The target is a helicase from Vibrionaceae.

Target sequence, possibly a single domain of the protein: MQCKEWKVELGTLSKDELLFELSKNKINFNAYAVMLFMSQEFEISKERQTIELVKVSVRELGYPEGALYVDILNAAKEKSLTPCALELAPYLRLQYLSQPDGSLLTIASVPPFPDEMYPRGFYLSSNSTGLWLRGYRATEDVLWAPDSEFVFVKPYA

Starting minibinder, 82 residues: SEFMTYIYAYMALAKAKRNGDYIDEMQQRLFGPNARTRKDMEELDEKMFEELEKKIREAAKKDYGEGAFSEEDFQKLFKELQ

Computed backbone of the complex, before any changes:
């Protein structure tokens, strides 16, 4: 059954413990993911807190023809959805081992670097080689297709 | 530790290389025919392995002291991780 919402508890693992859990679960990285994970912009929360996440499509955000990333973030904000901290991607990866084969799930984050040649954030994928935690590159002028799915932080009541 | 952090990252990247999956689904989706080639992605992987090896050497020195590992020790380690 495909999940649309998750609860993630931050502050439970150090960076090396998180990487160990990813290794234990046979999660693959690409080079962009390694760049993100090793950067100073990747910070691990030390205090426990529960974060609720939701998956939404570009179409569900009101863009049946696609949208630029800035417009996706603004539309999400109008629905009280906010970008994810980078650390949420590996935590969610570990909770979403049932990700359907062939699907892509982008973890919506504020790009950590202004240089468009640098990775903008993480996405989760599953294919014949297994489960992946991947970083991706995109320019500001890229049009995200209507069926593109993003994970945002829900406000907690 | 920083040493183990970089070791696990190296292992994850090496595992991906052994699987032979250089297709970046997001690049294909966003850029289509203008996506980075397999050769470009392999070159990025090589640069990242080099950077990780540097960080592993630095972390080993920091955690275990200068001279704790010979160059031969590091080459054996990296060969086994790949």
């Amino acid at each position: 059954m495909q999940c649309k919402e998750w609860k993630v508890e931050l502050g439970t693992l150090s960076k090396d413990e998180l990487l160990f859990e990813l290794s234990k679960n046979k999660i693959n990285f690409n080079a962009y993911a390694v760049m993100l994970f090793m950067s100073q912009e990747f910070e691990i929360s030390k205090e426990r807190q529960t974060i609720e996440l939701v998956k939404v499509s570009v179409r569900e955000l009101g863009y049946p023809e696609g949208a630029l990333y800035v417009d996706i973030l603004n539309a999400a904000k109008e629905k009280s959805l906010t970008p994810c901290a980078l650390e949420l991607a590996p935590y969610l990866r570990l909770q979403y081992l049932s990700q359907p084969d062939g699907s892509l799930l982008t973890i919506a984050s504020v790009p950590p670097f202004p240089d468009e040649m640098y990775p903008r954030g993480f996405y989760l994928s599953s294919n014949s080689t297994g489960l992946w935690l991947r970083g991706y590159r995109a320019t500001e002028d890229v049009l995200w297709a209507p069926d593109s799915e993003f994970v945002f932080v829900k406000p907690y009541a | 530790s920083e040493f183990m952090t970089y070791i696990y990252a190296y292992m994850a990247l090496a595992k991906a290389k052994r699987n032979g999956d250089y297709i970046d689904e997001m690049q294909q989706r966003l850029f289509g025919p203008n996506a980075r080639t397999r050769k470009d992605m392999e070159e990025l992987d090589e640069k990242m392995f080099e950077e990780l090896e540097k960080k592993i050497r630095e972390a080993a020195k920091k955690d275990y002291g200068e001279g704790a590992f010979s160059e031969e020790d590091f080459q054996k380690l990296f060969k086994e991780l790949q």

Every structure and every effect on binding described here is computed rather than measured.

The first step puts tyrosine in place of Leu44, in the binder's third helix, and predicted affinity goes sharply down. The leucine rests against the target's Ala31 and Tyr32, whereas the tyrosine variant cannot be placed on the target with confidence. A long, rigid phenol probably fits this helical surface poorly. Leu44 stays.

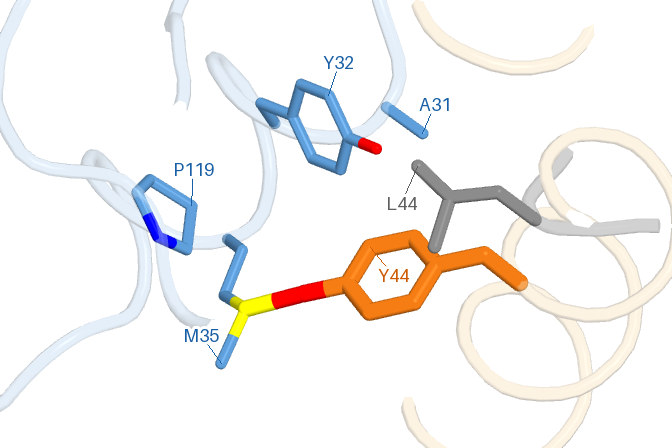
Tyrosine in place of Leu44 near target Ala31, Tyr32 and Met35, with the old side chain gray, the new one orange and target residues blue. Throughout, dashed lines are the polar contacts of just the one model drawn; the discussion ignores those that don't recur across predictions.

Asparagine in place of Tyr6 in the first helix, with tryptophan in place of Met26 in the second, is expected to make the binder far inferior to the starting design. Tyr6 lies against target Met38, which asparagine hardly reaches. Met26 nestles among the target's Tyr123, Tyr136 and Trp144, and its backbone hydrogen-bonds to Tyr123; tryptophan trades all this for a contact with target Leu104. A flexible thioether seems better suited to that aromatic cluster, though either edit could be responsible. Both are dropped.

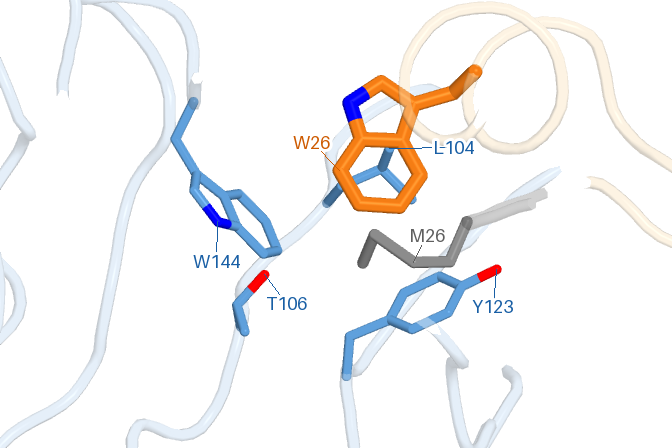
Tryptophan in place of Met26 near target Leu104, Tyr123 and Trp144, with the old binder laid onto the new pose.

Introduced into the starting design, tyrosine in place of Thr5 produces a large loss in predicted binding. This first-helix threonine touches the target's Lys15 and Leu19, while the tyrosine meets target Leu19 and Met38, and the whole binder shifts. Its third helix picks up contacts, but its Ser1 loses a backbone hydrogen bond to target Asp16, and its Tyr8 leaves target Leu19 and Phe20. The ring appears too bulky for the original seating, and Thr5 is retained.

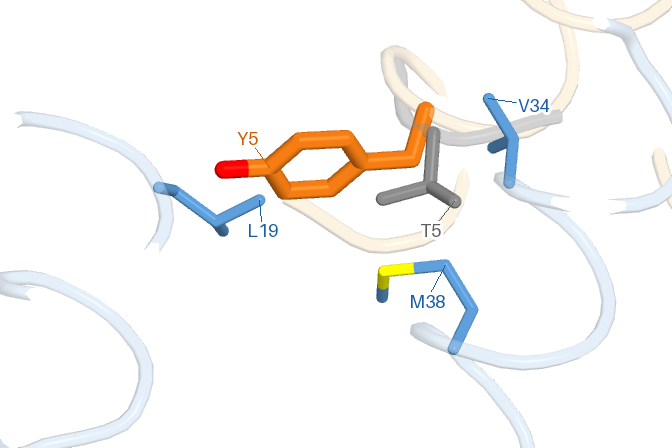
Tyrosine in place of Thr5 near target Leu19, Val34 and Met38, with the old binder laid onto the new pose.

For the variant with leucine in place of Asp21 and tryptophan in place of Ile23, both in the loop after the first helix, computed affinity falls steeply. Asp21 hydrogen-bonds to the target's Asn127 and Thr129, leans on Trp132 and forms a salt bridge with Arg134. Leucine still touches Thr129 and Trp132 but can make none of those polar bonds. That is a likely cost, even though the new tryptophan gains a backbone hydrogen bond to Arg134. Neither edit is kept.

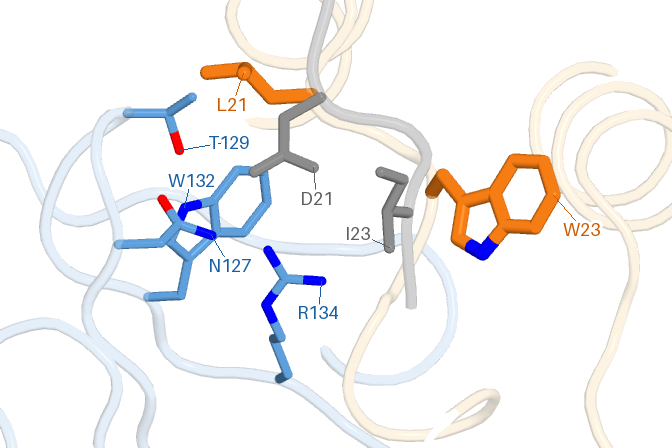
Leucine in place of Asp21 and tryptophan in place of Ile23 near target Asn127, Thr129, Trp132 and Arg134.

According to the prediction, the variant with tyrosine in place of Ala16 binds better than the starting design. From the first helix, the alanine reaches only target Trp132. Tyrosine keeps that contact and also spreads across the target's Phe29, Asn30 and Ala31, so it probably fills space that a methyl group leaves empty. Elsewhere the binder's Thr5 gains a hydrogen bond to the backbone of target Asp16, while a few contacts lapse, including the bond from binder Asn19 to target Asn28. This becomes the best design so far.

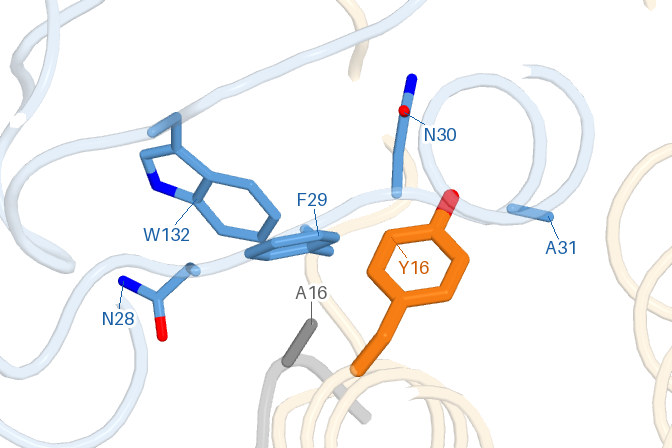
Tyrosine in place of Ala16 near target Phe29, Asn30, Ala31 and Trp132.

The next step puts phenylalanine in place of Leu13, in the first helix, and glutamate in place of Asp21, and predicted affinity is down by a wide margin. Phenylalanine meets the same target residues as leucine, Ala31 and Val34. Glutamate keeps the contacts with target Trp132 and Arg134, salt bridge included, and hydrogen-bonds to Asn127 instead of Thr129. Such similar contacts do not explain so large a loss, though either site may be sensitive to size. Both edits are discarded.

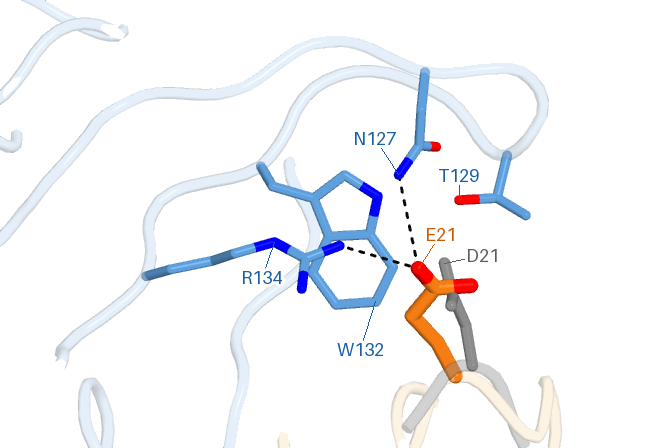
Glutamate in place of Asp21 near target Asn127, Thr129, Trp132 and Arg134.

Leucine in place of Asn19, together with leucine in place of Met48, is expected to make the binder superior to the best design so far. At the end of the first helix, Asn19 only grazes target Asn28, whereas leucine settles against both Asn28 and Trp132. In the third helix, Leu48 keeps methionine's contacts with target Val34 and Met35 and adds Ala31. The binder's Asp21 also regains its hydrogen bond to target Asn127. Closer nonpolar packing plausibly helps, but the two contributions cannot be separated. Both leucines are carried forward with Tyr16.

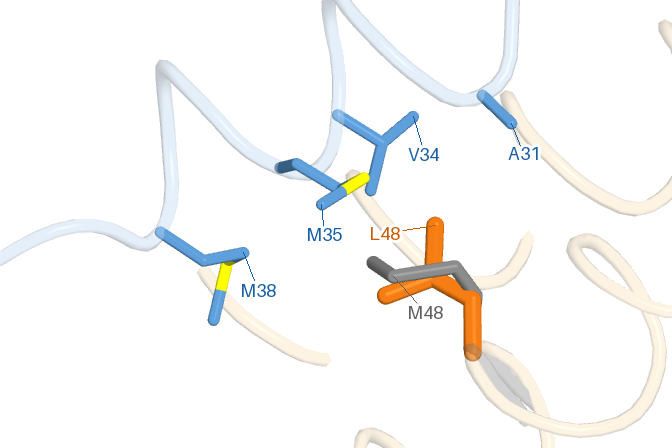
Leucine in place of Met48 near target Ala31, Val34, Met35 and Met38.

Introduced into this design, methionine in place of Asp21 and tryptophan in place of Asp45 produce a large loss in modelled binding. Methionine lies against target Thr129 and Trp132 but gives up both hydrogen bonds and the salt bridge. Position 45, in the third helix, scarcely meets target Ala31 with either side chain, and the binder's Met41 comes away from target Tyr32. The missing carboxylate at 21 is the more obvious suspect. The pair is set aside.

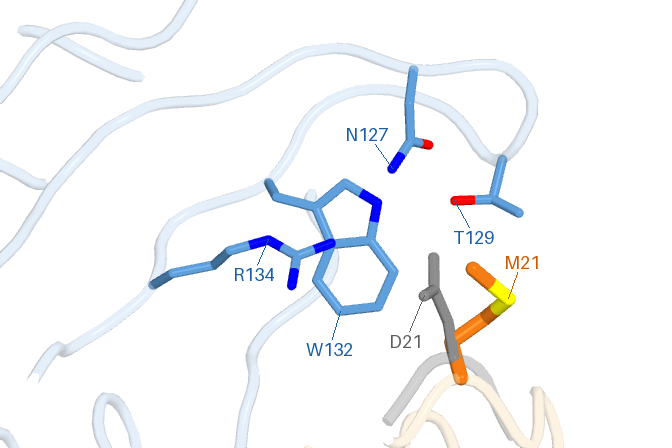
Methionine in place of Asp21 near target Asn127, Thr129, Trp132 and Arg134.

With methionine in place of Thr5 and tryptophan in place of Glu25, predicted affinity falls relative to the best design so far. Methionine still touches the target's Lys15 and Asp16, but has no hydroxyl to bond to the Asp16 backbone. In the second helix, tryptophan rests on target Leu104 as glutamate does, finding no new partner for its bulk. The binder's Asp24 also loses its hydrogen bond to target Asn30 and its packing against Tyr123. These small losses may add up, and neither edit stays.

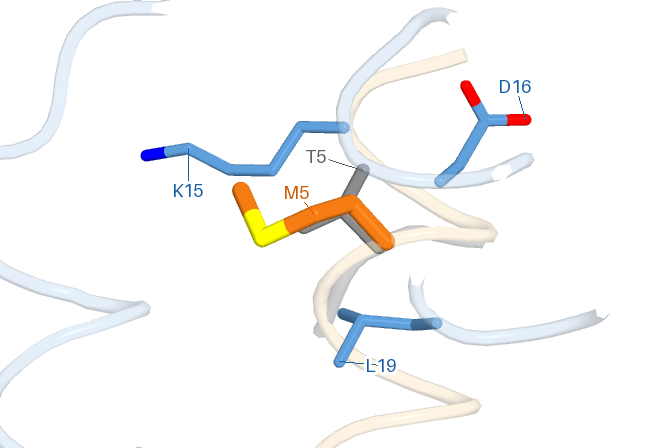
Methionine in place of Thr5 near target Lys15, Asp16 and Leu19.

According to the prediction, a variant with lysine in place of Met4 and leucine in place of Ala12, both in the first helix, binds about as well as the best design so far. Lysine lies against target Asp16, which methionine only brushes, but forms no salt bridge. Leucine contacts target Phe29, just as alanine does. Elsewhere the binder gains packing against target Met38 while its Asp24 exchanges partners, so gains and losses may cancel. The edits are not carried forward.

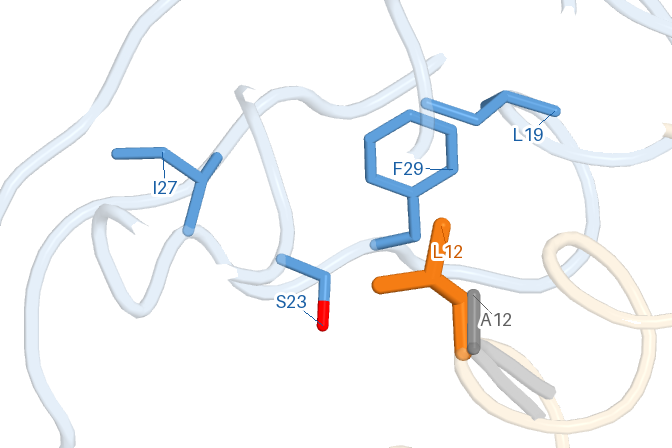
Leucine in place of Ala12 near target Leu19, Ser23, Ile27 and Phe29.

Another step puts tyrosine in place of Met4 and phenylalanine in place of the binder's Leu19, and computed affinity goes down. Tyrosine, like methionine, makes little contact with target Asp16. Phenylalanine keeps leucine's contacts with target Asn28 and Trp132 and adds Thr129, but the binder's Asp21 loses its hydrogen bonds to Asn127 and Thr129 and its contact with Trp132. The ring may be crowding its neighbour out of that site. Both edits are dropped.

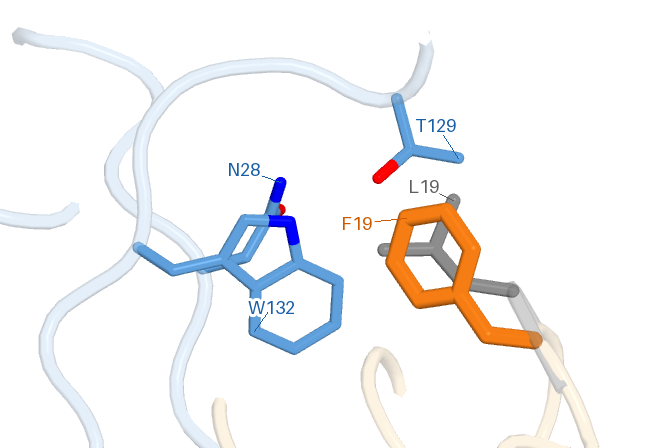
Phenylalanine in place of binder Leu19 near target Asn28, Thr129 and Trp132.

Tryptophan in place of the binder's Leu19, with asparagine in place of Asp24, is predicted to leave binding far inferior to that of the best design so far. No reliable pose emerges, so only the old contacts can guide us. The leucine sits against target Asn28 and Trp132, where an indole may be too large. Asp24, in the loop, hydrogen-bonds to target Asn30 and Tyr123, and an amide would alter both its charge and its bonding pattern. Neither edit is kept.

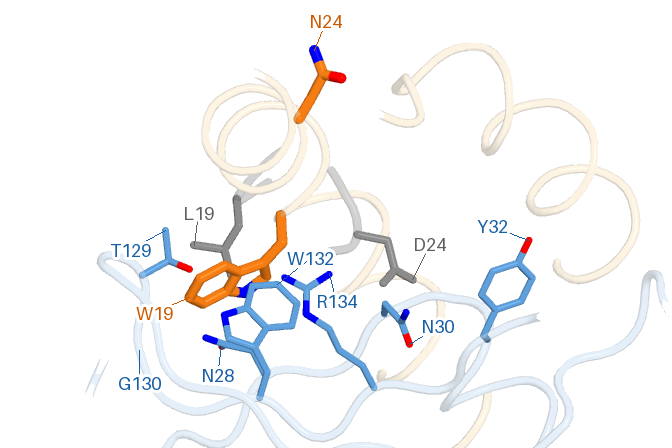
Tryptophan in place of binder Leu19 and asparagine in place of Asp24, laid onto the earlier design's pose near target Asn28, Asn30, Trp132 and Arg134.

Introduced together, threonine in place of Asp21 and methionine in place of Asp24 produce a large loss in predicted binding. The two aspartates tie the binder's loop to the target's Asn30, Tyr123, Asn127, Thr129 and Arg134, and without them its placement is uncertain. Threonine is short and neutral, and methionine is a poor hydrogen-bond partner, so the polar network probably cannot form. Both aspartates stay.

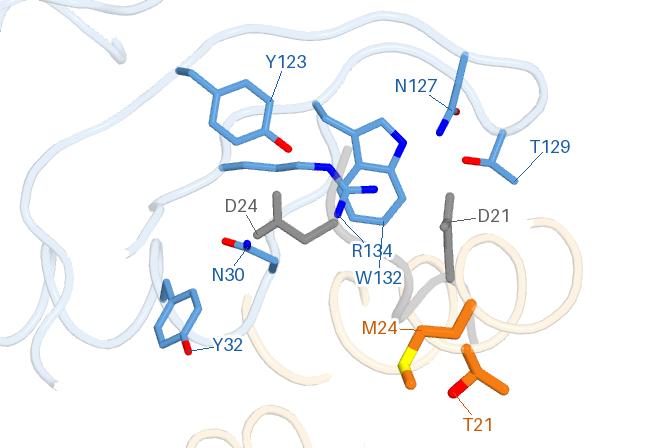
Threonine in place of Asp21 and methionine in place of Asp24, laid onto the earlier design's pose near target Asn30, Tyr123, Asn127, Thr129 and Arg134.

For the variant with lysine in place of Leu13 and phenylalanine in place of Arg29, modelled affinity falls far below that of the best design so far. Leu13 covers the target's Ala31 and Val34, and Arg29, in the second helix, lies along target Leu104. The variant yields no trustworthy complex. Burying a charge against that nonpolar helix face is a plausible cause, although the phenylalanine may contribute. The pair is discarded.

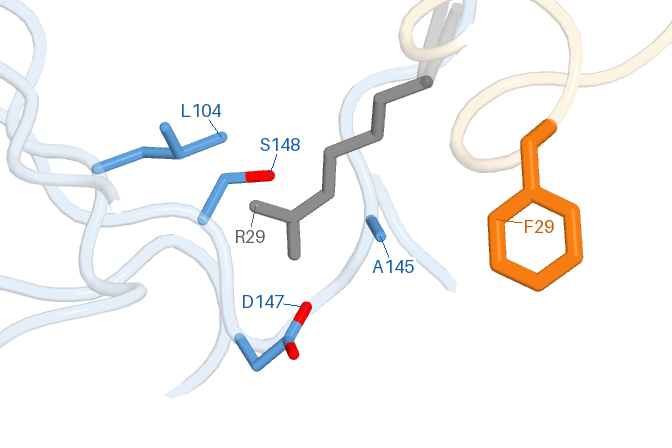
Phenylalanine in place of Arg29, laid onto the earlier design's pose near target Leu104, Ala145, Asp147 and Ser148.

According to the prediction, the variant with leucine in place of Tyr8 and arginine in place of Glu25 binds far worse than the best design so far. From the first helix, Tyr8 spans the target's Asp16, Leu19 and Phe20, while Glu25 touches target Leu104. The new contacts are unknown because the pose is unreliable. Leucine may cover too little surface, and arginine reverses a charge that pairs with target Arg134 in the starting design. Neither edit is retained.

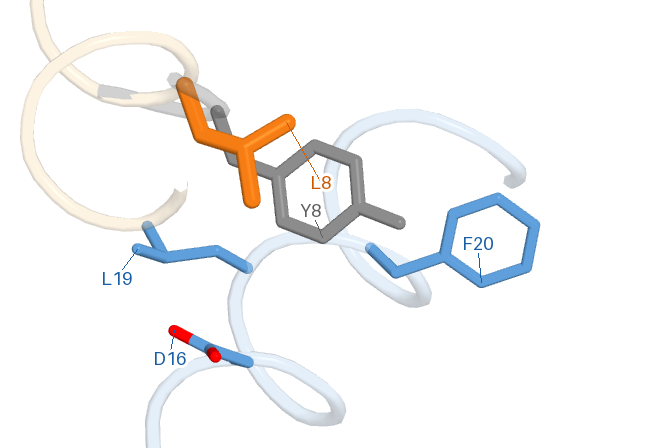
Leucine in place of Tyr8 near target Asp16, Leu19 and Phe20.

With methionine in place of Arg29 and phenylalanine in place of Leu44, predicted affinity is down. Methionine gives up arginine's contact with target Leu104 and only skims Trp144. Phenylalanine meets the same target residues as leucine, Ala31, Tyr32 and Met35, but contacts rearrange elsewhere: the binder's Glu25 gains a hydrogen bond to target Ser125, while its Leu13 leaves target Val34 and its Asp24 loses the bond to target Asn30. The larger ring may disturb the seating, though this step does not isolate it. Both edits are dropped.

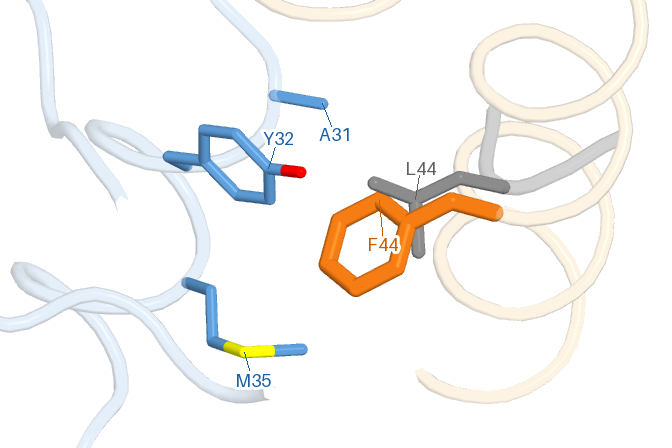
Phenylalanine in place of Leu44 near target Ala31, Tyr32 and Met35.

The best design overall has tyrosine in place of Ala16 and leucine in place of both Asn19 and Met48. It is predicted to bind far better than the start, and its interface is modelled with confidence.

Final sequence: SEFMTYIYAYMALAKYKRLGDYIDEMQQRLFGPNARTRKDMEELDEKLFEELEKKIREAAKKDYGEGAFSEEDFQKLFKELQ

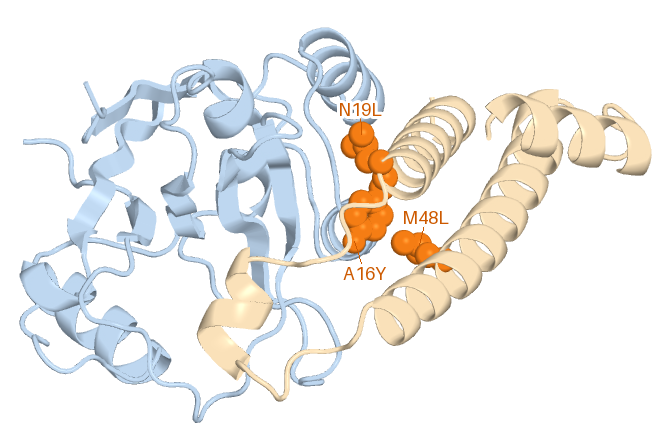
The whole final complex, with the target pale blue, the binder pale orange and the side chains that differ from the start as orange spheres.

The predictions favor a binder that covers the target's Ala31, Tyr32, Val34 and Met35 with medium-sized aliphatic side chains, here leucines at 13, 44 and 48. They favor tyrosine at binder position 16, spanning target Phe29 to Ala31 and Trp132, which is the only gain traced to a single edit. Beside it, leucine appears to be a suitable size for position 19. Toward the edges, the preferred design keeps its small Thr5 and aromatic Tyr8 by target Asp16, and its flexible Met26 among target Tyr123, Tyr136 and Trp144.

In the binder's loop, the predictions favor aspartates at 21 and 24, with Asp21 bonding to target Asn127, Thr129 and Arg134. Every variant replacing Asp21 fares far worse, even with glutamate, although each carries a second edit. Positions 4 and 12 seem to allow some latitude. The clearest things to avoid are tyrosines at 5 and 44. On the weaker evidence of paired edits, the predictions also discourage a charge or ring at 13, aromatic side chains at 19 or 26, and tryptophan or arginine at 25.